Q: The target is a bacterial DRTGG domain-containing protein, with this sequence: MKISEIKDLLDAKVLCCEDHIDREVYSACGCDLMSDVLAFVKDQAVLMTGLVNPQVIRTAVMMDMVCIIFVRSKTPTEEMLQLARDNGIVIMQSDKRLYEACGIIYSSGLGNKKD

The starting minibinder is: PRFMVMRLIRYIRSRGWRVEFEERIEGGRRIYYLTISNGEVRLPVKTSSIREALERLMKFDRLFLQ

Predicted complex (target, then binder):
Amino acid sequence: MKISEIKDLLDAKVLCCEDHIDREVYSACGCDLMSDVLAFVKDQAVLMTGLVNPQVIRTAVMMDMVCIIFVRSKTPTEEMLQLARDNGIVIMQSDKRLYEACGIIYSSGLGNKKD
Amino acid sequence: PRFMVMRLIRYIRSRGWRVEFEERIEGGRRIYYLTISNGEVRLPVKTSSIREALERLMKFDRLFLQ
Repeated sequence: MKISEIKDLLDAKVLCCEDHIDREVYSACGCDLMSDVLAFVKDQAVLMTGLVNPQVIRTAVMMDMVCIIFVRSKTPTEEMLQLARDNGIVIMQSDKRLYEACGIIYSSGLGNKKD
Repeated sequence: PRFMVMRLIRYIRSRGWRVEFEERIEGGRRIYYLTISNGEVRLPVKTSSIREALERLMKFDRLFLQ
């Protein structure tokens, strides 16, 4: 699934790195605690979160995530956007609640990996 | 590279972080499990390469300890 497809599913707007919107995503994580991030073995992942903190961007970089979606219309700071731009991470914003966003993306088949 | 991995782990622990490092054989392949955590962050990394484990530890230093 491409980031552009996730954008359409969540009615999201892109806040930075729009030139990377055609990247593939193979897994998804939805959480508001950076202590709950699951391990990914070389998967390109998307993070859905309502947490607005630069640590979110650093976690995503460390875990090789390619996209972050801020739910509930949460707005990342310019510091966060610059850190995301520096690392090629697509930042999007959606008005959906975390549960709903996770449900939509899960129902689309992302993270329901078959070998 | 394992010596350097263990040196970096010791350093990261001295900075107040928990580091778990484990090697498992899964499906005939060697897999390294590296978890760096504190009370607010947990970074569970899987890799098949000891060199990649080292690179992840160096990346952690740059992102979280600088």

A: Every structure and every effect of a mutation described here is inferred from computer predictions, not measured.

Q: What happens with arginine in place of Val45, on the binder's third strand?

A: It underperforms the starting design in silico. Valine only grazes the target's Met62 and Met63, and with arginine the binder has no reliable placement. A long, charged side chain probably sits badly beside those nonpolar methionines. The starting design stays as the parent, the best design so far, on which the next mutation is made.

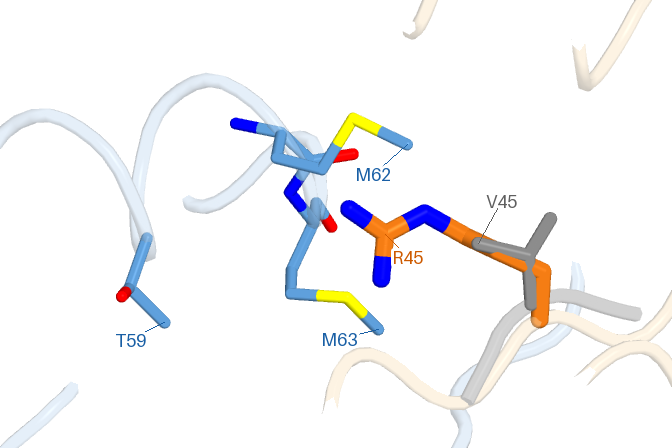
Arginine (orange) in place of Val45 (gray), overlaid on the parent's pose, with the target's Thr59, Met62 and Met63 in blue. In every panel, a dashed line is a polar contact in that particular model; the description keeps to bonds found in a majority of the models.

Q: And phenylalanine in place of Leu43, on the same strand?

A: Predicted affinity falls, so leucine stays. It nestles against the target's Thr59, Met62 and Met63, whereas the variant cannot be docked with confidence. Both side chains are hydrophobic, which suggests that the trouble is the ring's size or shape.

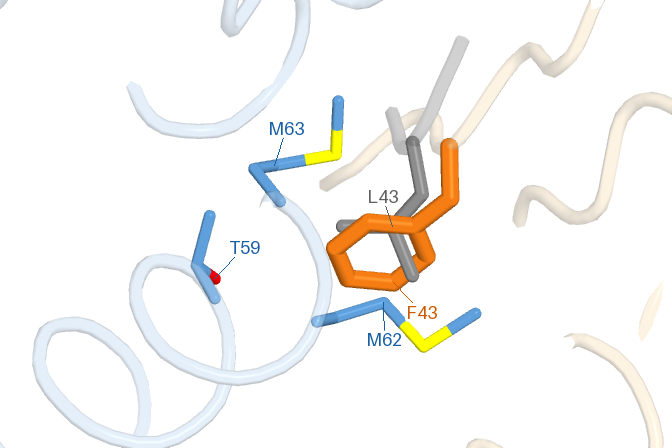
Phenylalanine in place of Leu43, with the target's Thr59, Met62 and Met63.

Q: What about methionine in place of Ile50, in the binder's second helix?

A: The modelled interface improves greatly, and this variant becomes the parent. Neither residue keeps a steady contact with the target, so contacts do not explain the gain. Methionine is more flexible and generally suits a helix better than isoleucine, so an effect on the binder's own fold is possible.

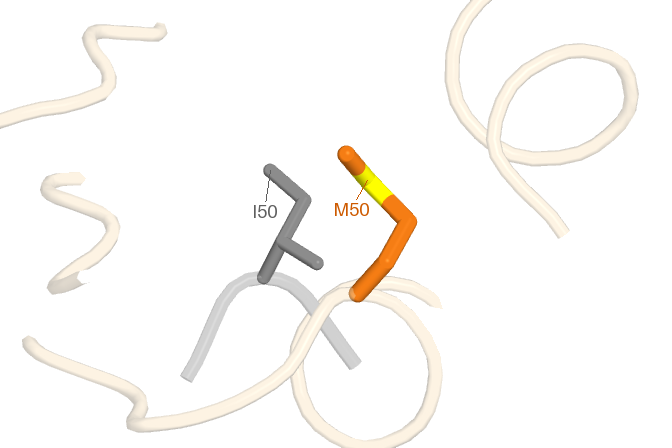
Methionine in place of Ile50, with no target residue near enough to be drawn.

Q: Further along that helix, how does phenylalanine in place of Arg56 fare?

A: It performs about as well as the parent in silico and is not kept. Arginine forms a hydrogen bond to the backbone of the target's Met62 and a salt bridge with its Asp64. Phenylalanine instead lies against the target's Met62 and Met63, while the binder's Lys59 gains a hydrogen bond to the backbone of the target's Val61. The new contacts may roughly repay the lost ones.

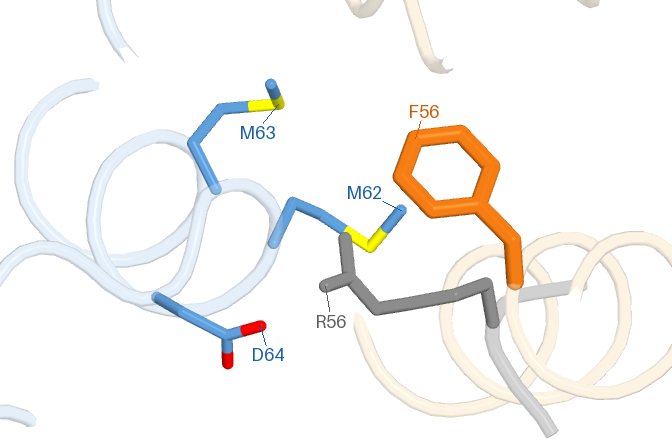
Phenylalanine in place of Arg56, with the target's Met62, Met63 and Asp64.

Q: With Met50 now in the binder, what does phenylalanine in place of Leu43 do?

A: Predicted affinity falls sharply. Leucine's fit against the target's Thr59, Met62 and Met63 again gives way to an uncertain placement. A loss in both backgrounds strengthens the inference that this spot accommodates leucine better than a rigid aromatic ring.

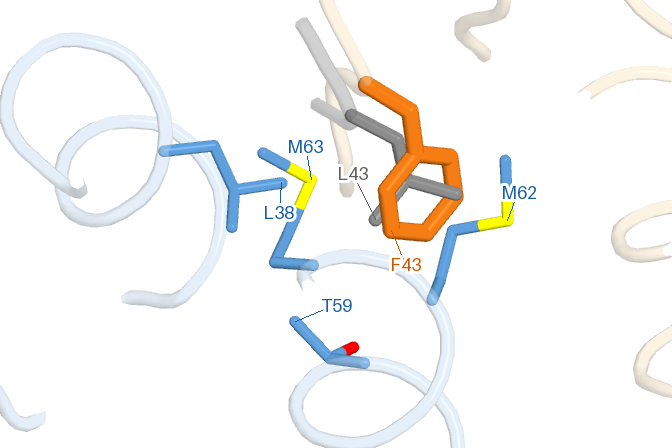
Phenylalanine in place of Leu43, with the target's Leu38, Thr59, Met62 and Met63.

Q: The next step puts valine in place of Phe60, in the second helix. What follows?

A: The modelled interface deteriorates badly. Phenylalanine rests on the target's Met62, and with valine no convincing complex emerges. Valine may be too short to reach the methionine, and its branching close to the backbone is also less suited to a helix.

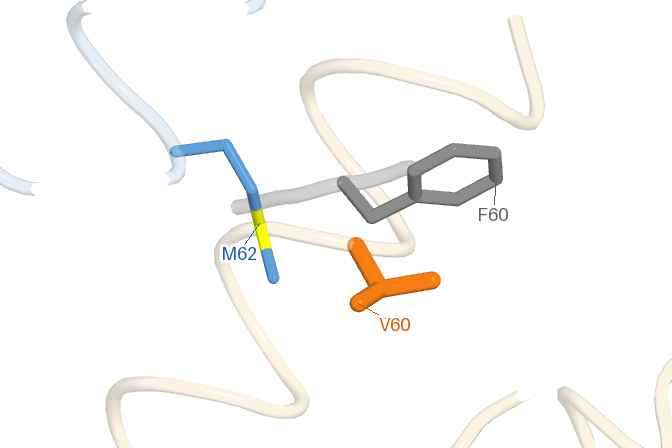
Valine in place of Phe60, with the target's Met62.

Q: And valine in place of Leu63, a turn further on?

A: Predicted affinity is essentially unchanged, and the parent keeps leucine. Both residues hydrogen-bond through their backbone to the target's Arg58, but packing shifts from the target's Val61 and Met62 to its Arg58 and Val61. Elsewhere, the binder's Glu40 gains contacts with the target's Asn53 and Gln55, and the binder's Lys59 bonds to the target's Val61 backbone, while the binder's Pro44 leaves the target's Met63. A smaller hydrophobic residue seems tolerable here.

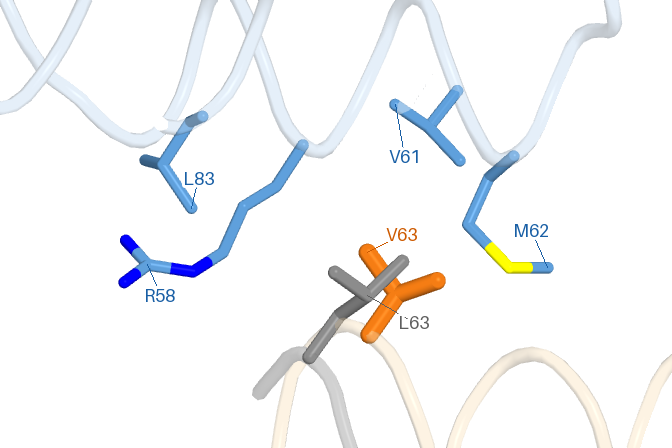
Valine in place of Leu63, with the target's Arg58, Val61, Met62 and Leu83.

Q: What comes of tryptophan in place of Glu40, in the loop before the third strand?

A: It underperforms the parent in silico. The backbone hydrogen bond with the target's Ser35 survives, and the ring settles against the target's Met34 and Gln55. However, the binder's Val41 loses its own contact with that glutamine. Tryptophan may crowd out its neighbour, at a cost that new contacts from the binder's Lys59 and Phe64 do not cover.

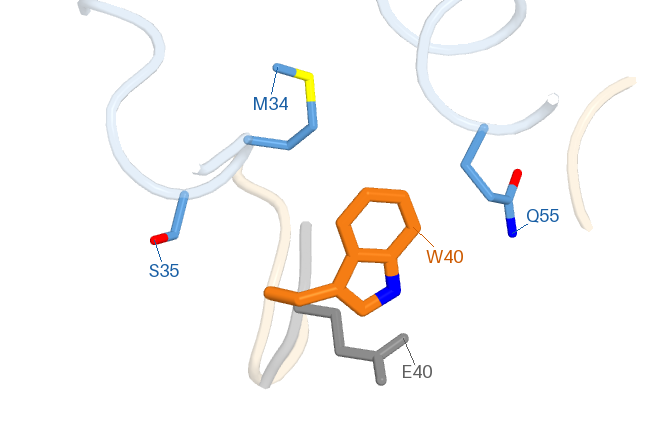
Tryptophan in place of Glu40, with the target's Met34, Ser35 and Gln55.

Q: Back in the second helix, what about glutamate in place of Leu63?

A: Predicted affinity falls steeply. Leucine covers the target's Val61 and Met62, while the glutamate variant finds no dependable docking position. Since valine is tolerated, the likely problem is a charge placed against a nonpolar surface.

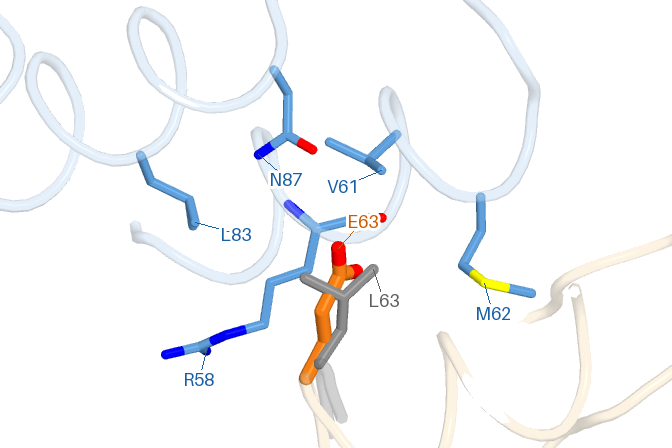
Glutamate in place of Leu63, overlaid on the parent's pose, with the target's Arg58, Val61, Met62, Leu83 and Asn87.

Q: How does aspartate in place of Asn38, in a binder loop, compare?

A: It is about level with the parent in silico and is not carried forward. Neither residue engages the target steadily, which may be why the added charge matters little. The binder's Phe64 picks up a contact with the target's Gln55, without evident benefit.

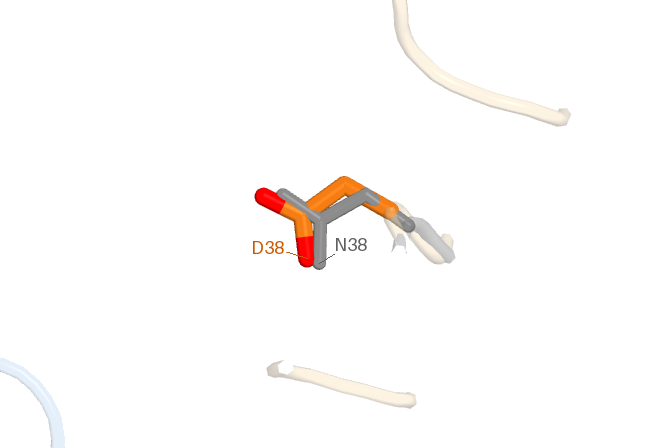
Aspartate in place of Asn38, with no target residue near enough to be drawn.

Q: What does threonine in place of Phe64 do, near the end of the second helix?

A: The modelled interface deteriorates severely. Phenylalanine lies against the target's Arg58, and with threonine the binder's position becomes uncertain. An aromatic ring offers arginine a broad surface that small, polar threonine probably cannot replace.

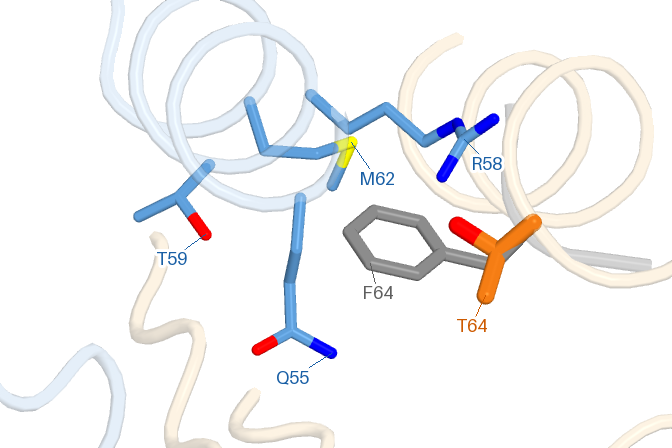
Threonine in place of Phe64, overlaid on the parent's pose, with the target's Gln55, Arg58, Thr59 and Met62.

Q: And tryptophan in place of Pro44, on the third strand?

A: It underperforms by a wide margin in silico. Proline tucks against the target's Leu38, Ala39 and Met63, whereas tryptophan merely brushes Ala39 and Met63. The binder's Lys59 and Phe64 gain contacts, but its Arg42 loses the backbone hydrogen bond with the target's Met34. The bulky ring plausibly pushes the strand out of position.

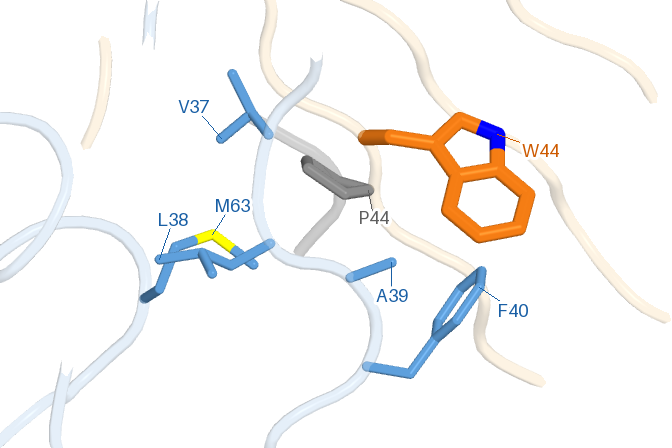
Tryptophan in place of Pro44, with the target's Val37, Leu38, Ala39, Phe40 and Met63.

Q: On that same strand, what about histidine in place of Arg42?

A: Predicted affinity falls. Histidine still touches the target's Ser35, as arginine does, but the backbone hydrogen bond with the target's Met34 disappears. That loss is the likely cause, and it suggests that a side chain can influence a bond made entirely by main-chain atoms.

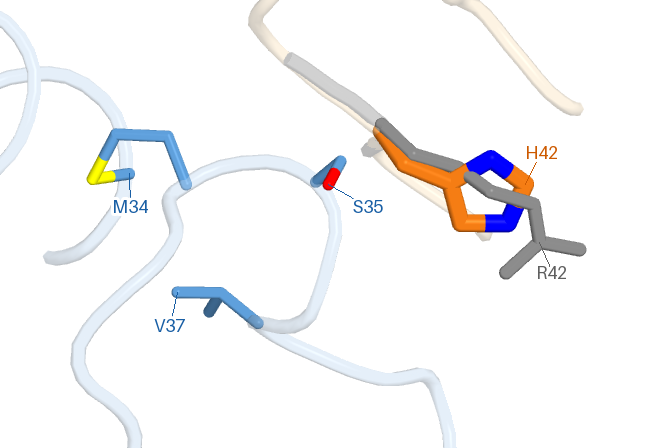
Histidine in place of Arg42, with the target's Met34, Ser35 and Val37.

Q: This step puts leucine in place of Val45. How does it fare?

A: It outperforms the parent in silico and replaces it, so Leu45 joins Met50 in the binder. Where valine scarcely reaches the target's Met62 and Met63, leucine presses against them. Its extra carbon appears to close a gap without bringing in a charge, as arginine does.

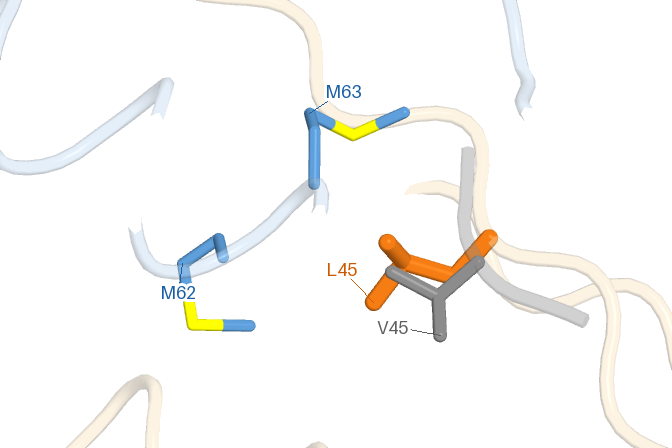
Leucine in place of Val45, with the target's Met62 and Met63.

Q: What happens with lysine in place of Arg56, in the second helix?

A: Predicted affinity rises, and Lys56 becomes part of the parent. Like arginine, it hydrogen-bonds to the backbone of the target's Met62 and forms a salt bridge with the target's Asp64. A positive charge suits those partners, but the unchanged contacts do not explain why lysine does better.

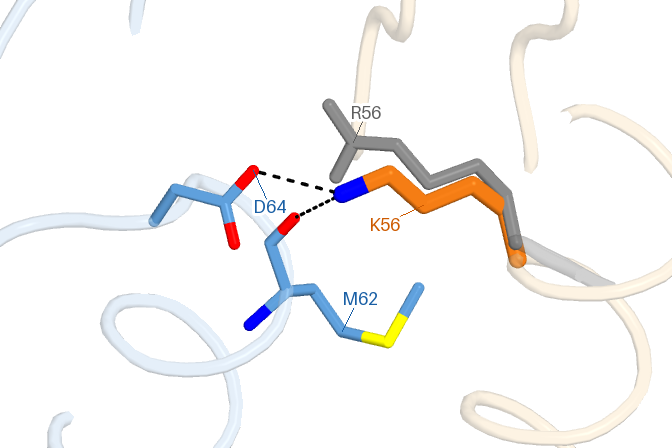
Lysine in place of Arg56, with the target's Met62 and Asp64.

Q: And isoleucine in place of Glu40, in the loop?

A: The modelled interface deteriorates greatly. Glutamate's backbone hydrogen bond with the target's Ser35 is lost, and isoleucine only skims the target's Met34 and Ser35. The binder's Arg42 also loses its backbone bond, and its Leu43 and Pro44 lose some packing, although its Lys59 gains contacts. Isoleucine's branching may reshape the loop and unsettle the adjoining strand.

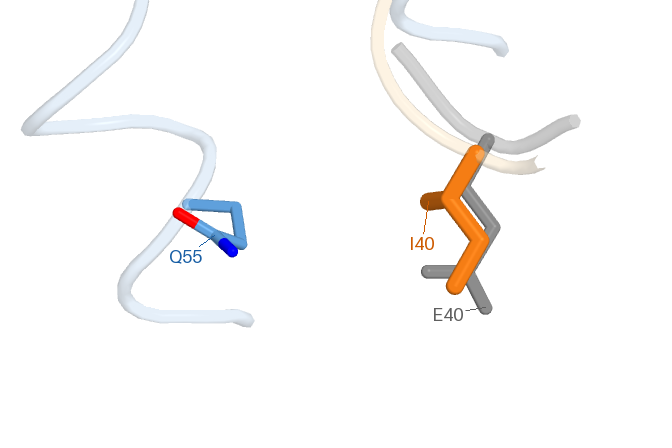
Isoleucine in place of Glu40, with the target's Gln55.

Q: What comes of arginine in place of Phe64?

A: It underperforms heavily in silico. The ring that lies against the target's Arg58 is gone, and no trustworthy complex is predicted. Repulsion between the arginines may contribute, but threonine also fares badly here, so losing the large nonpolar ring is the simpler explanation.

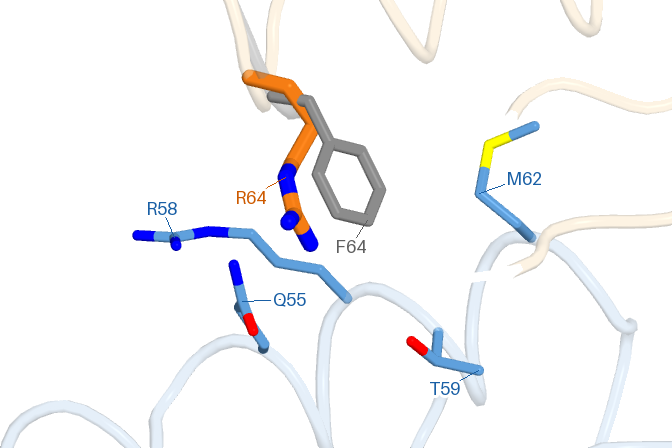
Arginine in place of Phe64, overlaid on the parent's pose, with the target's Gln55, Arg58, Thr59 and Met62.

Q: How does glutamate in place of Leu45 compare?

A: Predicted affinity falls a long way. In this parent, leucine rests on the target's Met62, while glutamate reaches its Met63 as well. Among other shifts, the binder's Lys56 loses its hydrogen bond to the target's Met62 backbone. Contact alone is evidently not enough: as with arginine here, holding a charge against methionines is probably costly.

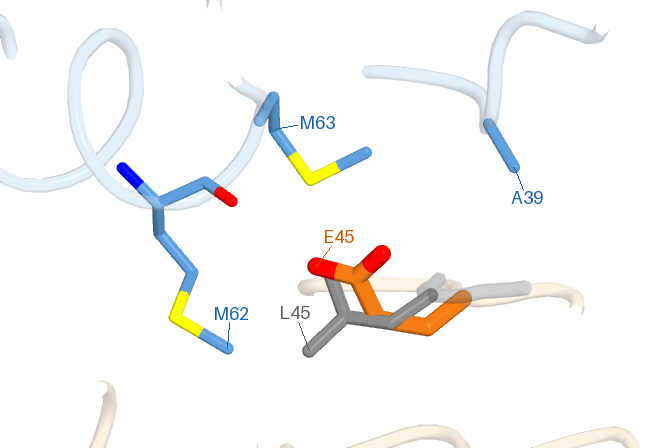
Glutamate in place of Leu45, with the target's Ala39, Met62 and Met63.

Q: What about asparagine in place of Val41, in the loop?

A: The modelled interface deteriorates sharply, so valine stays. Both residues sit against the target's Gln55, and asparagine even adds a hydrogen bond to it, so the contacts do not account for the loss. The new bond may fail to repay the cost of stripping water from the amide.

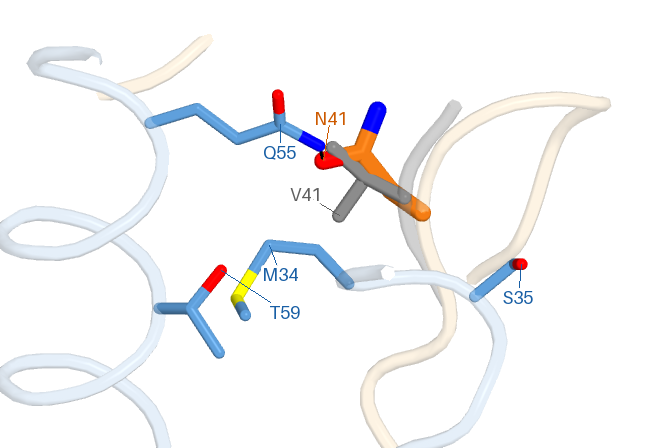
Asparagine in place of Val41, with the target's Met34, Ser35, Gln55 and Thr59.

Q: Which design is best overall?

A: The one with methionine in place of Ile50, leucine in place of Val45 and lysine in place of Arg56. It far outperforms the starting design in silico, and its interface is predicted with confidence. Its sequence is: PRFMVMRLIRYIRSRGWRVEFEERIEGGRRIYYLTISNGEVRLPLKTSSMREALEKLMKFDRLFLQ

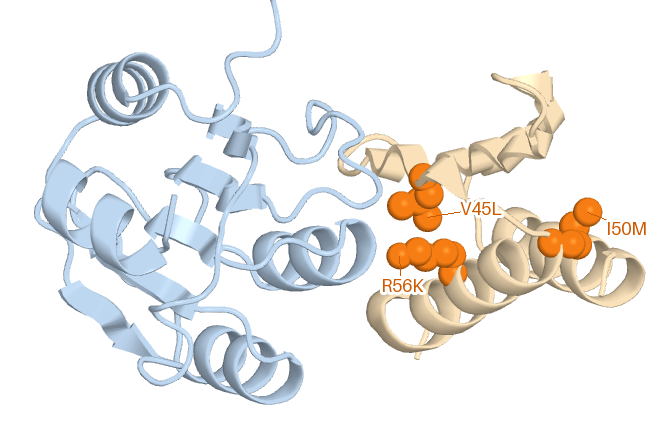
The final complex, with the target in pale blue, the binder in pale orange and the binder's Leu45, Met50 and Lys56 as orange spheres.

Q: So what does this target want from a binder?

A: The predictions favor well-fitted hydrophobic side chains around the target's Met62 and Met63, supplied by the binder's Leu43, Pro44, Leu45, Phe60 and Leu63, with valine tolerated at 63. At the edges of that patch, they favor Phe64 against the target's Arg58 and Lys56 beside the target's Asp64.

They also favor keeping the binder's Glu40 and Arg42, whose backbones pair with the target's Ser35 and Met34, with the binder's Val41 against the target's Gln55. Methionine is preferred to isoleucine at binder position 50, despite having no steady target contact.

On the binder, the predictions argue against charges at 45 and glutamate at 63, against bulky rings at 40, 43 and 44, and against giving up the rings at 60 and 64. Isoleucine at 40, asparagine at 41 and histidine at 42 are also best avoided.